Reading an antibody interface on a bacterial BolA protein

The starting design is an antibody Fv that sits across helices and neighboring loops and strands of its target, a bacterial BolA family transcriptional regulator. All structures and binding effects here are computed, so read them as predictions rather than measurements.

Target sequence: MESRKEIIQQKLSVLNPHILEIIDQSANHVGHFDNHNNGESHFLLKIKADQLNILKSIEQHRLINDLLKDEFNKGLHALSIVIIK

Starting design: VH: EVQLVQSGAEVKKPGASVKVSCKASGYGSTFQAIHWVRQAPGQGLEWIGGILPFVGYTKYRQKFQGRVTMTADTSTSTVYMELSSLRSEDTAVYYCARFVRIIRSSGGVIYRAVWGQGTLVTVSS VL: DVQVTQSPSSLSASVGDRVTITCRSSQSLSDSDGKNFLSWYLHKPGKAPQLLIYEVSNRASGVPDRFSGSGSGTDFTLTISSLQPEDFATYYCMQSSDFRLTFGQGTKVEIK

The predicted pose of the binder on its target:
């Protein structure tokens, strides 16, 4: 079974990134009910891709969030996004 | 398996318009740019422009600005290139193309160029 | 706009010859990562262009090792170490360092 990190990597690969770093930050957000399952709820994403860098910030976030919408529905609680130019 | 399938050949008169379709298959196809490239007889490859279907971003080579429109139907994974005010110099084979760079979980990179089969557009009186 | 210029525009060669084609861009193709997004294509009449080399020096899947690429910045080279009968074609360099694509004018490699 693929981890959420692996699923995020596969889905974001369609953006043809030069850099794709996915950092699980769930341990930093240990809470009483959202972290009971298995972690993998909070991620930092660092990404560089030419097709993101031509877009405005709202378009960048819309694209990434739509690619990952099923993960948000399945327990991805928070995603911090750093766009690298 | 990623494929690009284009609409069939067209014969047009000067001054008319042509609309060529390119249907993309494969996961995530609406999130990847589709580029249009043509080759006129005896000429080299010439970029016309490109479209990023999900957000509707388009960019055209300057010489085509004002005559070319690229659109997408994301529900059918199809992009279109429409060229208006046709001249005999627009006689060419038109290709759609997609360039895919995949970073594997192991860290290796796979790069592919996927081209449609080409659409001959003939402009003649 | 970035321009790319190939040299020579044509050449005649025999099977077994070493062939060198150059591509020069009007401005550096180096990305902030130090990567250069310059590729080489083979094109035969009636067929779609075929990718040979991506990111300067990496062979695409299925491309024989007689094809190699080198260069950085503004100057790039495609080398065919021992020309084969199927290699007589037109070769294009293409820059893709932004959303725009720019092709060189092409190099026709003909049988001597």
């Amino acid at each position: 079974m693929e981890s959420r990190k692996e699923i995020i990597q596969q889905k974001l690969s369609v953006l043809n990134p030069h850099i794709l770093e996915i950092i699980d930050q769930s341990a930093n957000h240990v809470g009483h009910f959202d972290n009971h399952n298995n972690g993998e709820s909070h991620f930092l994403l660092k990404i560089k891709a030419d097709q993101l860098n031509i877009l405005k910030s709202i378009e960048q976030h819309r694209l990434i969030n739509d690619l990952l919408k099923d993960e948000f529905n399945k327990g991805l609680h928070a995603l911090s996004i750093v766009i690298i130019k | 398996e990623v494929q690009l399938v284009q609409s069939g050949a067209e014969v047009k008169k000067p001054g008319a318009s042509v609309k060529v379709s390119c249907k993309a298959s494969g996961y995530g196809s609406t999130f990847q740019a589709i580029h249009w490239v043509r080759q006129a007889p005896g000429q080299g490859l010439e970029w016309i422009g490109g479209i990023l279907p999900f957000v509707g971003y388009t960019k055209y080579r300057q010489k085509f600005q004002g005559r070319v429109t690229m659109t997408a139907d994301t529900s059918t994974s199809t992009v279109y290139m429409e060229l208006s005010s046709l001249r005999s110099e627009d006689t060419a084979v038109y290709y759609c193309a997609r360039f895919v760079r995949i970073i594997r979980s192991s860290g290796g990179v796979i790069y592919r160029a996927v081209w449609g089969q080409g659409t001959l557009v003939t402009v003649s009186s | 706009d970035v321009q790319v210029t190939q040299s020579p525009s044509s050449l005649s060669a025999s099977v077994g010859d070493r062939v060198t084609i150059t591509c020069r861009s009007s401005q550096s193709l180096s990305d902030s990562d130090g990567k250069n997004f310059l590729s080489w294509y083979l094109h035969k009449p009636g067929k779609a262009p075929q990718l040979l080399i991506y990111e300067v020096s990496n062979r695409a899947s299925g491309v024989p090792d007689r094809f190699s690429g080198s260069g950085s910045g503004t100057d790039f080279t495609l080398t065919i170490s021992s020309l084969q009968p199927e290699d007589f074609a037109t070769y294009y360099c293409m820059q893709s360092s932004d959303f725009r694509l720019t092709f060189g004018q092409g190099t026709k490699v003909e049988i001597k």

Numbering runs sequentially along each chain. Binder residues carry VH or VL, and all others belong to the target. VH Phe31 and VH Phe54 meet the helix bearing Leu63, while VH Tyr57 rests against Ile54 and Leu55. VH Gln32 hydrogen-bonds to the Val14 backbone, and VH Arg101 lies along Asn16, Pro17 and His18. VL Asp31 and VL Asp33 form salt bridges with Lys48. Each candidate is made from the current lead, initially this design, and compared with it.

1. What does VH p.Phe54Arg + VH p.Val100Ser do? Prediction: modeled binding is essentially unchanged, and the starting design stays. VH Arg54 keeps the phenylalanine's contact with Leu63 and forms a salt bridge with Asp66, but lets go of Arg62. VH position 100 only grazes Asn16 either way. The new charge pair may offset the losses, which include the bridge from VL Asp33 to Lys48.

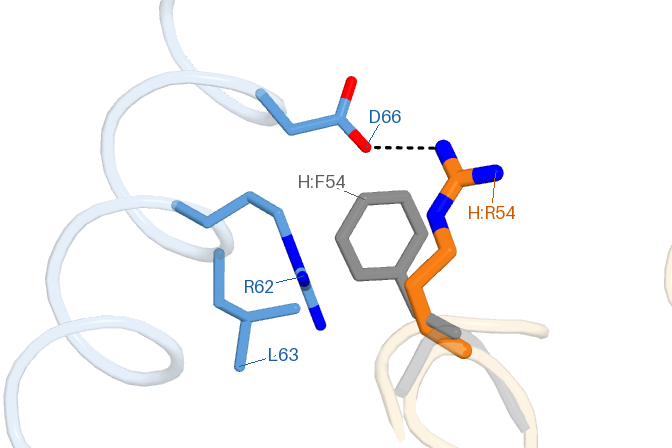
VH p.Phe54Arg, with the old side chain gray, the new one orange, and target Arg62, Leu63 and Asp66 blue. Throughout, dashed lines are the polar contacts of just the one model drawn; a bond that most other predictions lack is treated as absent in the text.

2. How does VH p.Gln32His + VH p.Arg101Leu fare? Prediction: this candidate is far less likely to bind, by the model, and is dropped. The original residues hydrogen-bond to Val14, Asn16 and Pro17. Leucine has no polar side chain to offer this stretch, but the candidate cannot be placed reliably, so its contacts are unknown.

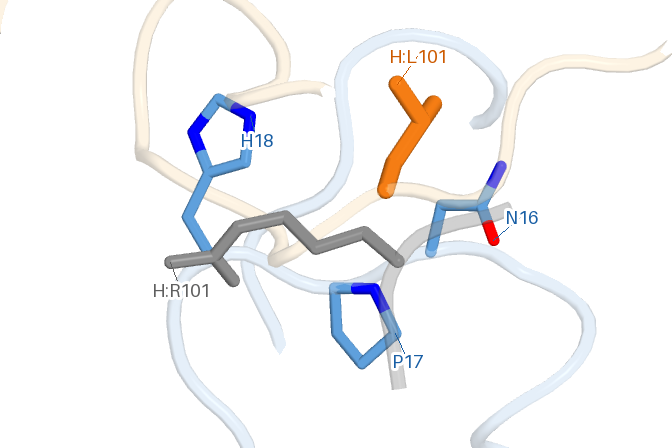
VH p.Arg101Leu, overlaid on the earlier design's pose, beside target Asn16, Pro17 and His18.

3. What about VH p.Arg101Val + VH p.Ile103Ser? Prediction: computed affinity is much lower, so neither replacement is kept. Both original residues contact Pro17, and again no trustworthy pose emerges. Removing VH Arg101 is common to this candidate and the previous one, which suggests that it matters without isolating it.

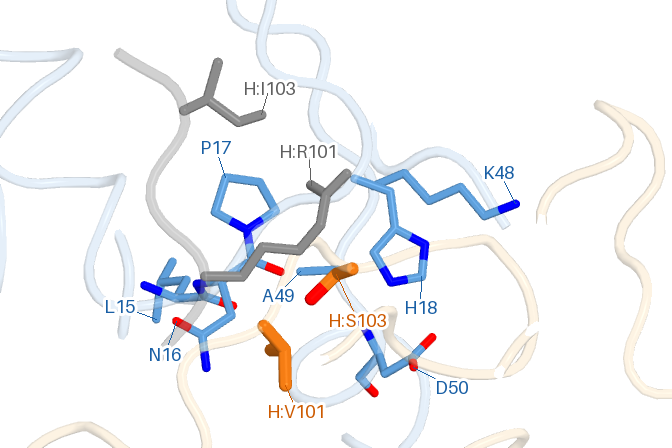
VH p.Arg101Val + VH p.Ile103Ser, overlaid on the earlier design's pose, near target Asn16, Pro17 and His18.

4. What follows from VH p.Tyr57Ala + VL p.Phe37Tyr? Prediction: the pair is expected to strengthen binding greatly, and this becomes the current lead. VH Ala57 only brushes Ile54 and Leu55, where the tyrosine packed, while VL Tyr37 keeps a ring against His18. Elsewhere, VH Ala33 gains Gln51 and VL Phe99 gains Asp50, though contacts with Gln9, Val14 and Leu55 are lost. Removing bulk may let neighboring loops settle better, but either replacement could be responsible.

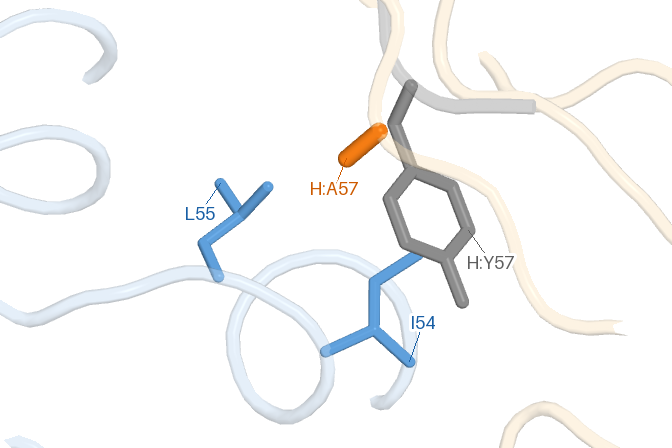
VH p.Tyr57Ala beside target Ile54 and Leu55.

5. Does VH p.Gln32Ser + VL p.Asp33His help or hurt? Prediction: modeled binding is reduced, and the current lead stands. VH Ser32 preserves the hydrogen bond to the Val14 backbone but loses glutamine's packing there. VL His33 leans on Ile19, which the aspartate hardly reached, while VL Asp31 loses a hydrogen bond to His18. Disturbing that polar contact may be part of the cost.

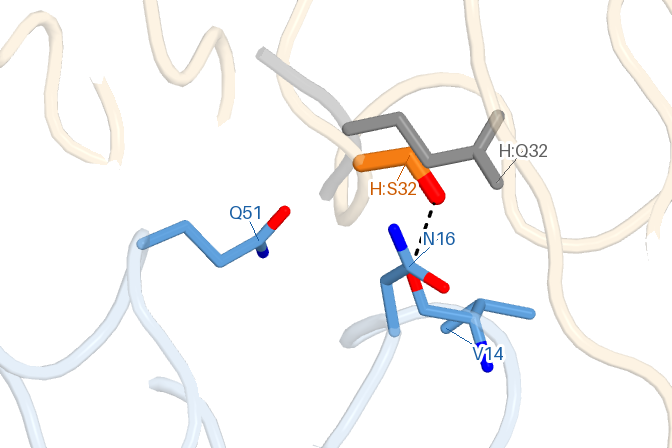
VH p.Gln32Ser with target Val14, Asn16 and Gln51.

6. How does VH p.Val55Ile + VL p.Asp31Tyr compare? Prediction: it is far inferior by the score and is set aside. VH Ile55 adds Leu55 to the valine's contact with Glu59. VL Tyr31 lies against His18 and Lys48, but replaces the salt bridge to Lys48 with a hydrogen bond. A neutral ring probably suits that lysine less well than a compact acid does.

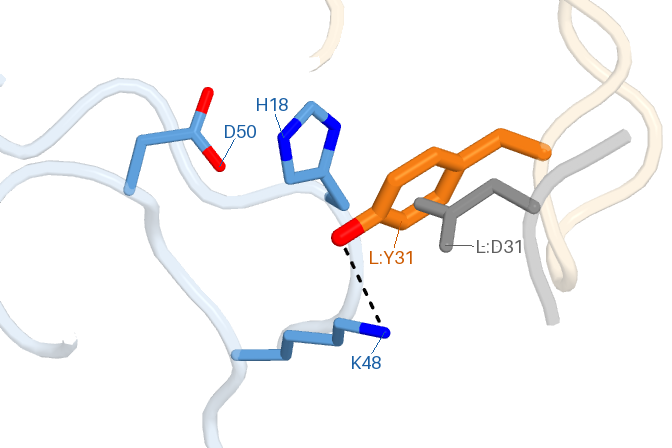
VL p.Asp31Tyr with target His18, Lys48 and Asp50.

7. What happens with VH p.Phe54Asp + VL p.Ser96Lys? Prediction: computed affinity is lower, and the pair is discarded. Where the serine made little contact, VL Lys96 hydrogen-bonds to His18 and forms a salt bridge with Asp50. However, VH Asp54 gives up packing against Leu63 and puts a negative charge near Asp66. That loss and the repulsion plausibly outweigh the gains.

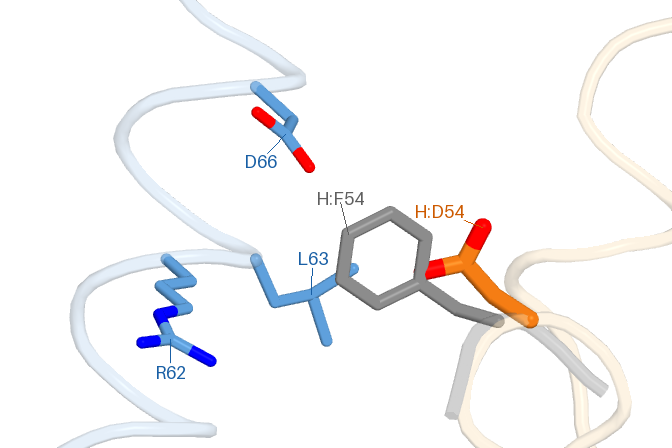
VH p.Phe54Asp beside target Arg62, Leu63 and Asp66.

8. Where does VH p.Phe54Trp + VL p.Asp33Glu rank? Prediction: modeled binding is sharply reduced, leaving the current lead in place. VH Trp54 keeps Leu63 but trades Asp66 for Arg62. The longer VL Glu33 reaches Ile19, and VL Asp31 again loses its bond to His18. Both larger side chains may fit awkwardly, although their effects cannot be separated.

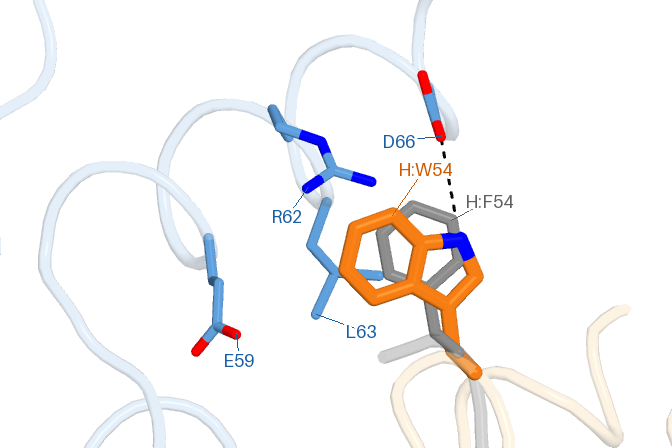
VH p.Phe54Trp with target Glu59, Arg62, Leu63 and Asp66.

9. What is the effect of VH p.Gln32Val + VH p.Ile103Ser? Prediction: computed affinity is about the same, and the current lead is retained. VH Val32 loses the hydrogen bond and most of the packing at Val14. VH Ser103 makes no lasting contact where isoleucine skimmed Gln9 and Ser13, and VL Asp33 gains packing against His18. Neither original side chain appears essential here.

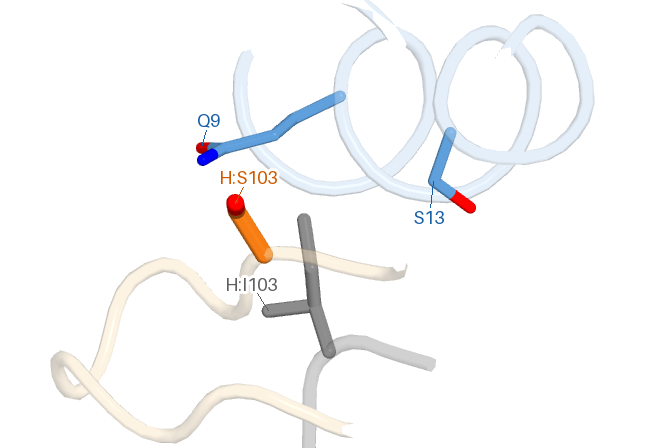
VH p.Ile103Ser with target Gln9 and Ser13.

10. How does VH p.Phe54Trp + VH p.Arg101Ser turn out? Prediction: the pair is expected to weaken binding and is not kept. VH Trp54 packs against Arg62 and Leu63, now hydrogen-bonding to Asp66. VH Ser101 holds Asn16 and touches Ser13, but lacks arginine's bond to the Pro17 backbone. Tryptophan's bulk or serine's short reach could account for the decline.

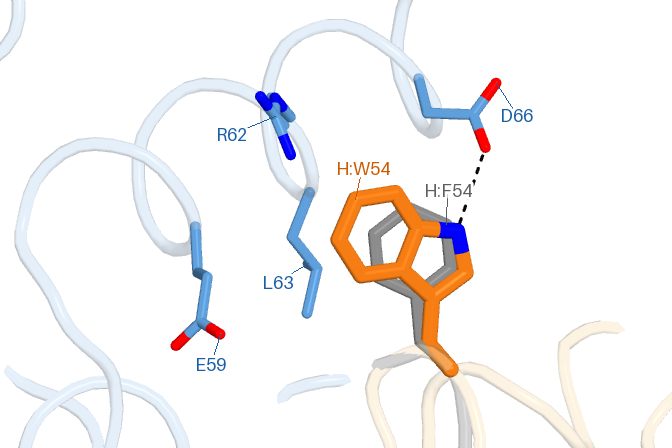
VH p.Phe54Trp near target Glu59, Arg62, Leu63 and Asp66.

11. What comes of VH p.Ala57Met + VL p.Phe99Met? Prediction: by the model, this candidate is much less likely to bind, so it is dropped. VH Met57 restores packing against Ile54 and Leu55, but VH Ala33 loses Gln51, echoing the arrangement with tyrosine. VL Met99 keeps Ile54 while losing Asp50 and Gln51, and VL Asp98 comes close to the like-charged Asp50. This region seems to prefer a small residue at VH position 57 and a broad ring at VL position 99.

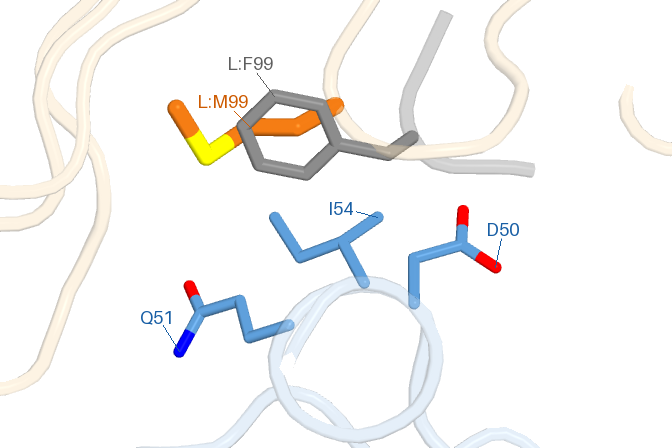
VL p.Phe99Met with target Asp50, Gln51 and Ile54.

12. Does VH p.Phe31Tyr + VH p.Phe54Leu help or hurt? Prediction: computed affinity is higher, making this the current lead. VH Tyr31 retains Leu63, Leu67 and the backbone bond to Gln51, and adds packing and a hydrogen bond at Asp66. VH Leu54 covers Leu63 and Asp66 as phenylalanine did, and nearby residues gain contact with Val14, Ile54 and Leu55. The benefit may come from adding a hydroxyl partner for Asp66 while keeping the leucines covered.

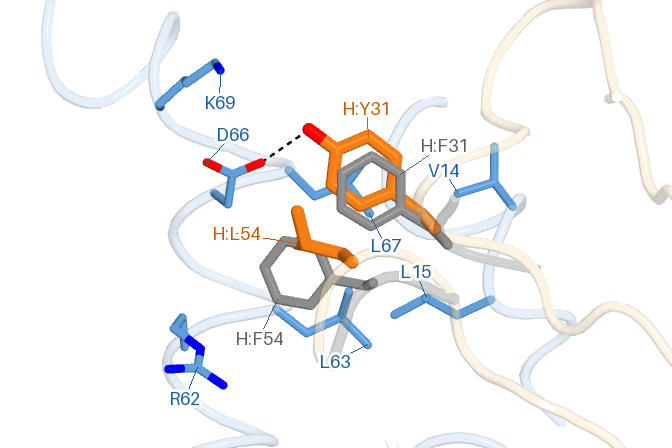
VH p.Phe31Tyr + VH p.Phe54Leu with target Arg62, Leu63, Asp66 and Leu67.

13. What does VH p.Tyr31Leu + VH p.Val55Tyr bring? Prediction: modeled binding is roughly unchanged, so the current lead remains. VH Leu31 keeps the backbone bond to Gln51 but leaves Leu63, Asp66 and Leu67 for Val14. VH Tyr55 extends beyond Leu55 to Glu59 and Leu63, so a ring gained at one position may compensate for a ring lost at the other.

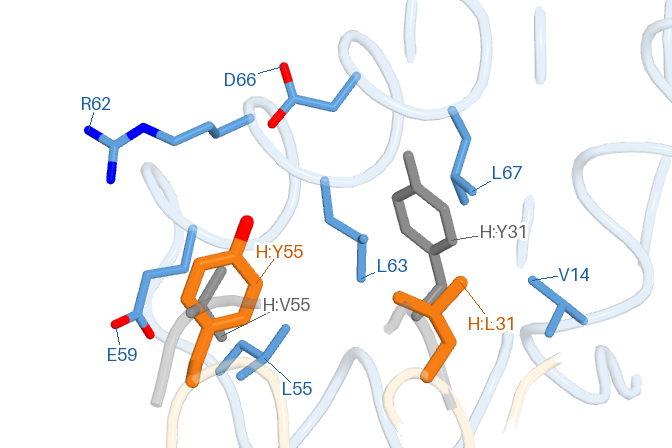
VH p.Tyr31Leu + VH p.Val55Tyr with target Val14, Leu55, Glu59, Leu63 and Asp66.

14. How does VH p.Tyr31Asn + VH p.Ile103Gln fare? Prediction: the pair is expected to weaken binding greatly and is rejected. VH Asn31 touches Val14 but loses Gln51, Leu63, Asp66 and Leu67. VH Gln103 exchanges packing at Ser13 for a backbone bond to Gln9, and the antibody shifts on the target. A small polar side chain probably cannot stand in for the ring over those leucines.

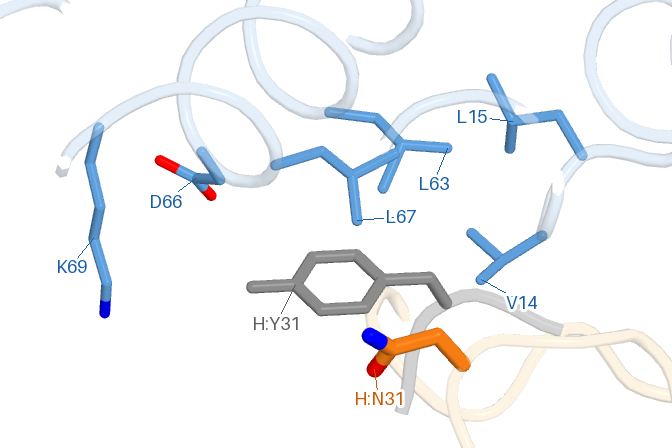
VH p.Tyr31Asn with target Val14, Leu63, Asp66 and Leu67.

15. Where does VH p.Leu52Ile + VH p.Ile103Val rank? Prediction: it is superior by the score and becomes the current lead. VH Ile52 keeps Gln51, Ile54 and Leu55 and also reaches Leu63. VH Val103 merely skims Gln10 and Ser13, loosening isoleucine's contact with the latter, and VH Ala33 loses its packing against Gln51. The different branching at VH position 52 may suit the hydrophobic patch, though neither replacement is tested alone.

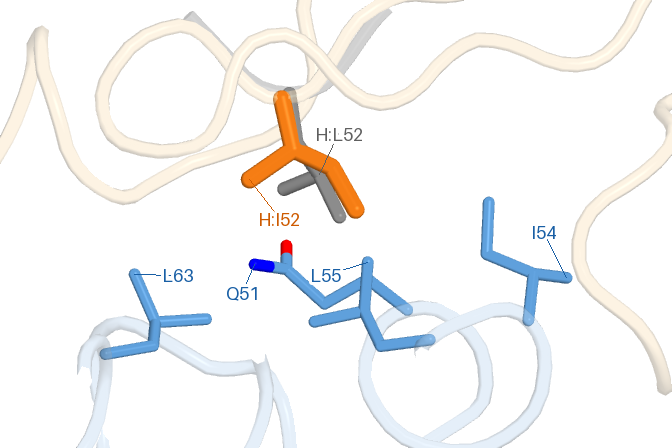
VH p.Leu52Ile with target Gln51, Ile54, Leu55 and Leu63.

The best design overall is candidate 15, which carries VH p.Phe31Tyr + VH p.Leu52Ile + VH p.Phe54Leu + VH p.Tyr57Ala + VH p.Ile103Val + VL p.Phe37Tyr. Its predicted binding is much improved over the start, and its interface is modeled with confidence.

Final design: VH: EVQLVQSGAEVKKPGASVKVSCKASGYGSTYQAIHWVRQAPGQGLEWIGGIIPLVGATKYRQKFQGRVTMTADTSTSTVYMELSSLRSEDTAVYYCARFVRIVRSSGGVIYRAVWGQGTLVTVSS VL: DVQVTQSPSSLSASVGDRVTITCRSSQSLSDSDGKNYLSWYLHKPGKAPQLLIYEVSNRASGVPDRFSGSGSGTDFTLTISSLQPEDFATYYCMQSSDFRLTFGQGTKVEIK

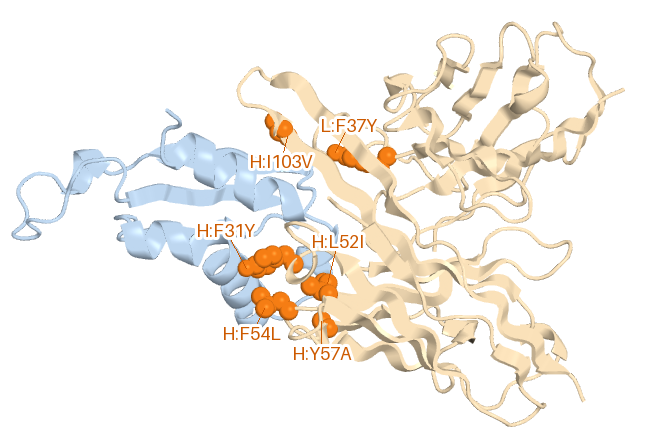
The whole final complex, with the target pale blue, the binder pale orange, and side chains that differ from the start as orange spheres.

The predictions favor hydrophobic cover for the target's Ile54, Leu55, Leu63 and Leu67. Medium-sized aliphatic residues at VH positions 52, 54 and 55 supply it, along with VL Phe99 and VH Tyr31, which also hydrogen-bonds to Asp66. They favor keeping VH position 57 small. On the polar side, they favor VH Arg101 beside Asn16, VL Asp31 paired with Lys48 and His18, and an aromatic ring at VL position 37. VH positions 32 and 103 appear to tolerate some change.

Because the replacements come in pairs, each preference is an inference. With that caution, the predictions favor avoiding aspartate or tryptophan at VH position 54, a small polar residue at VH position 31, and the loss of VH Arg101, VL Asp31 or VL Phe99, even when the exchange brings new contacts.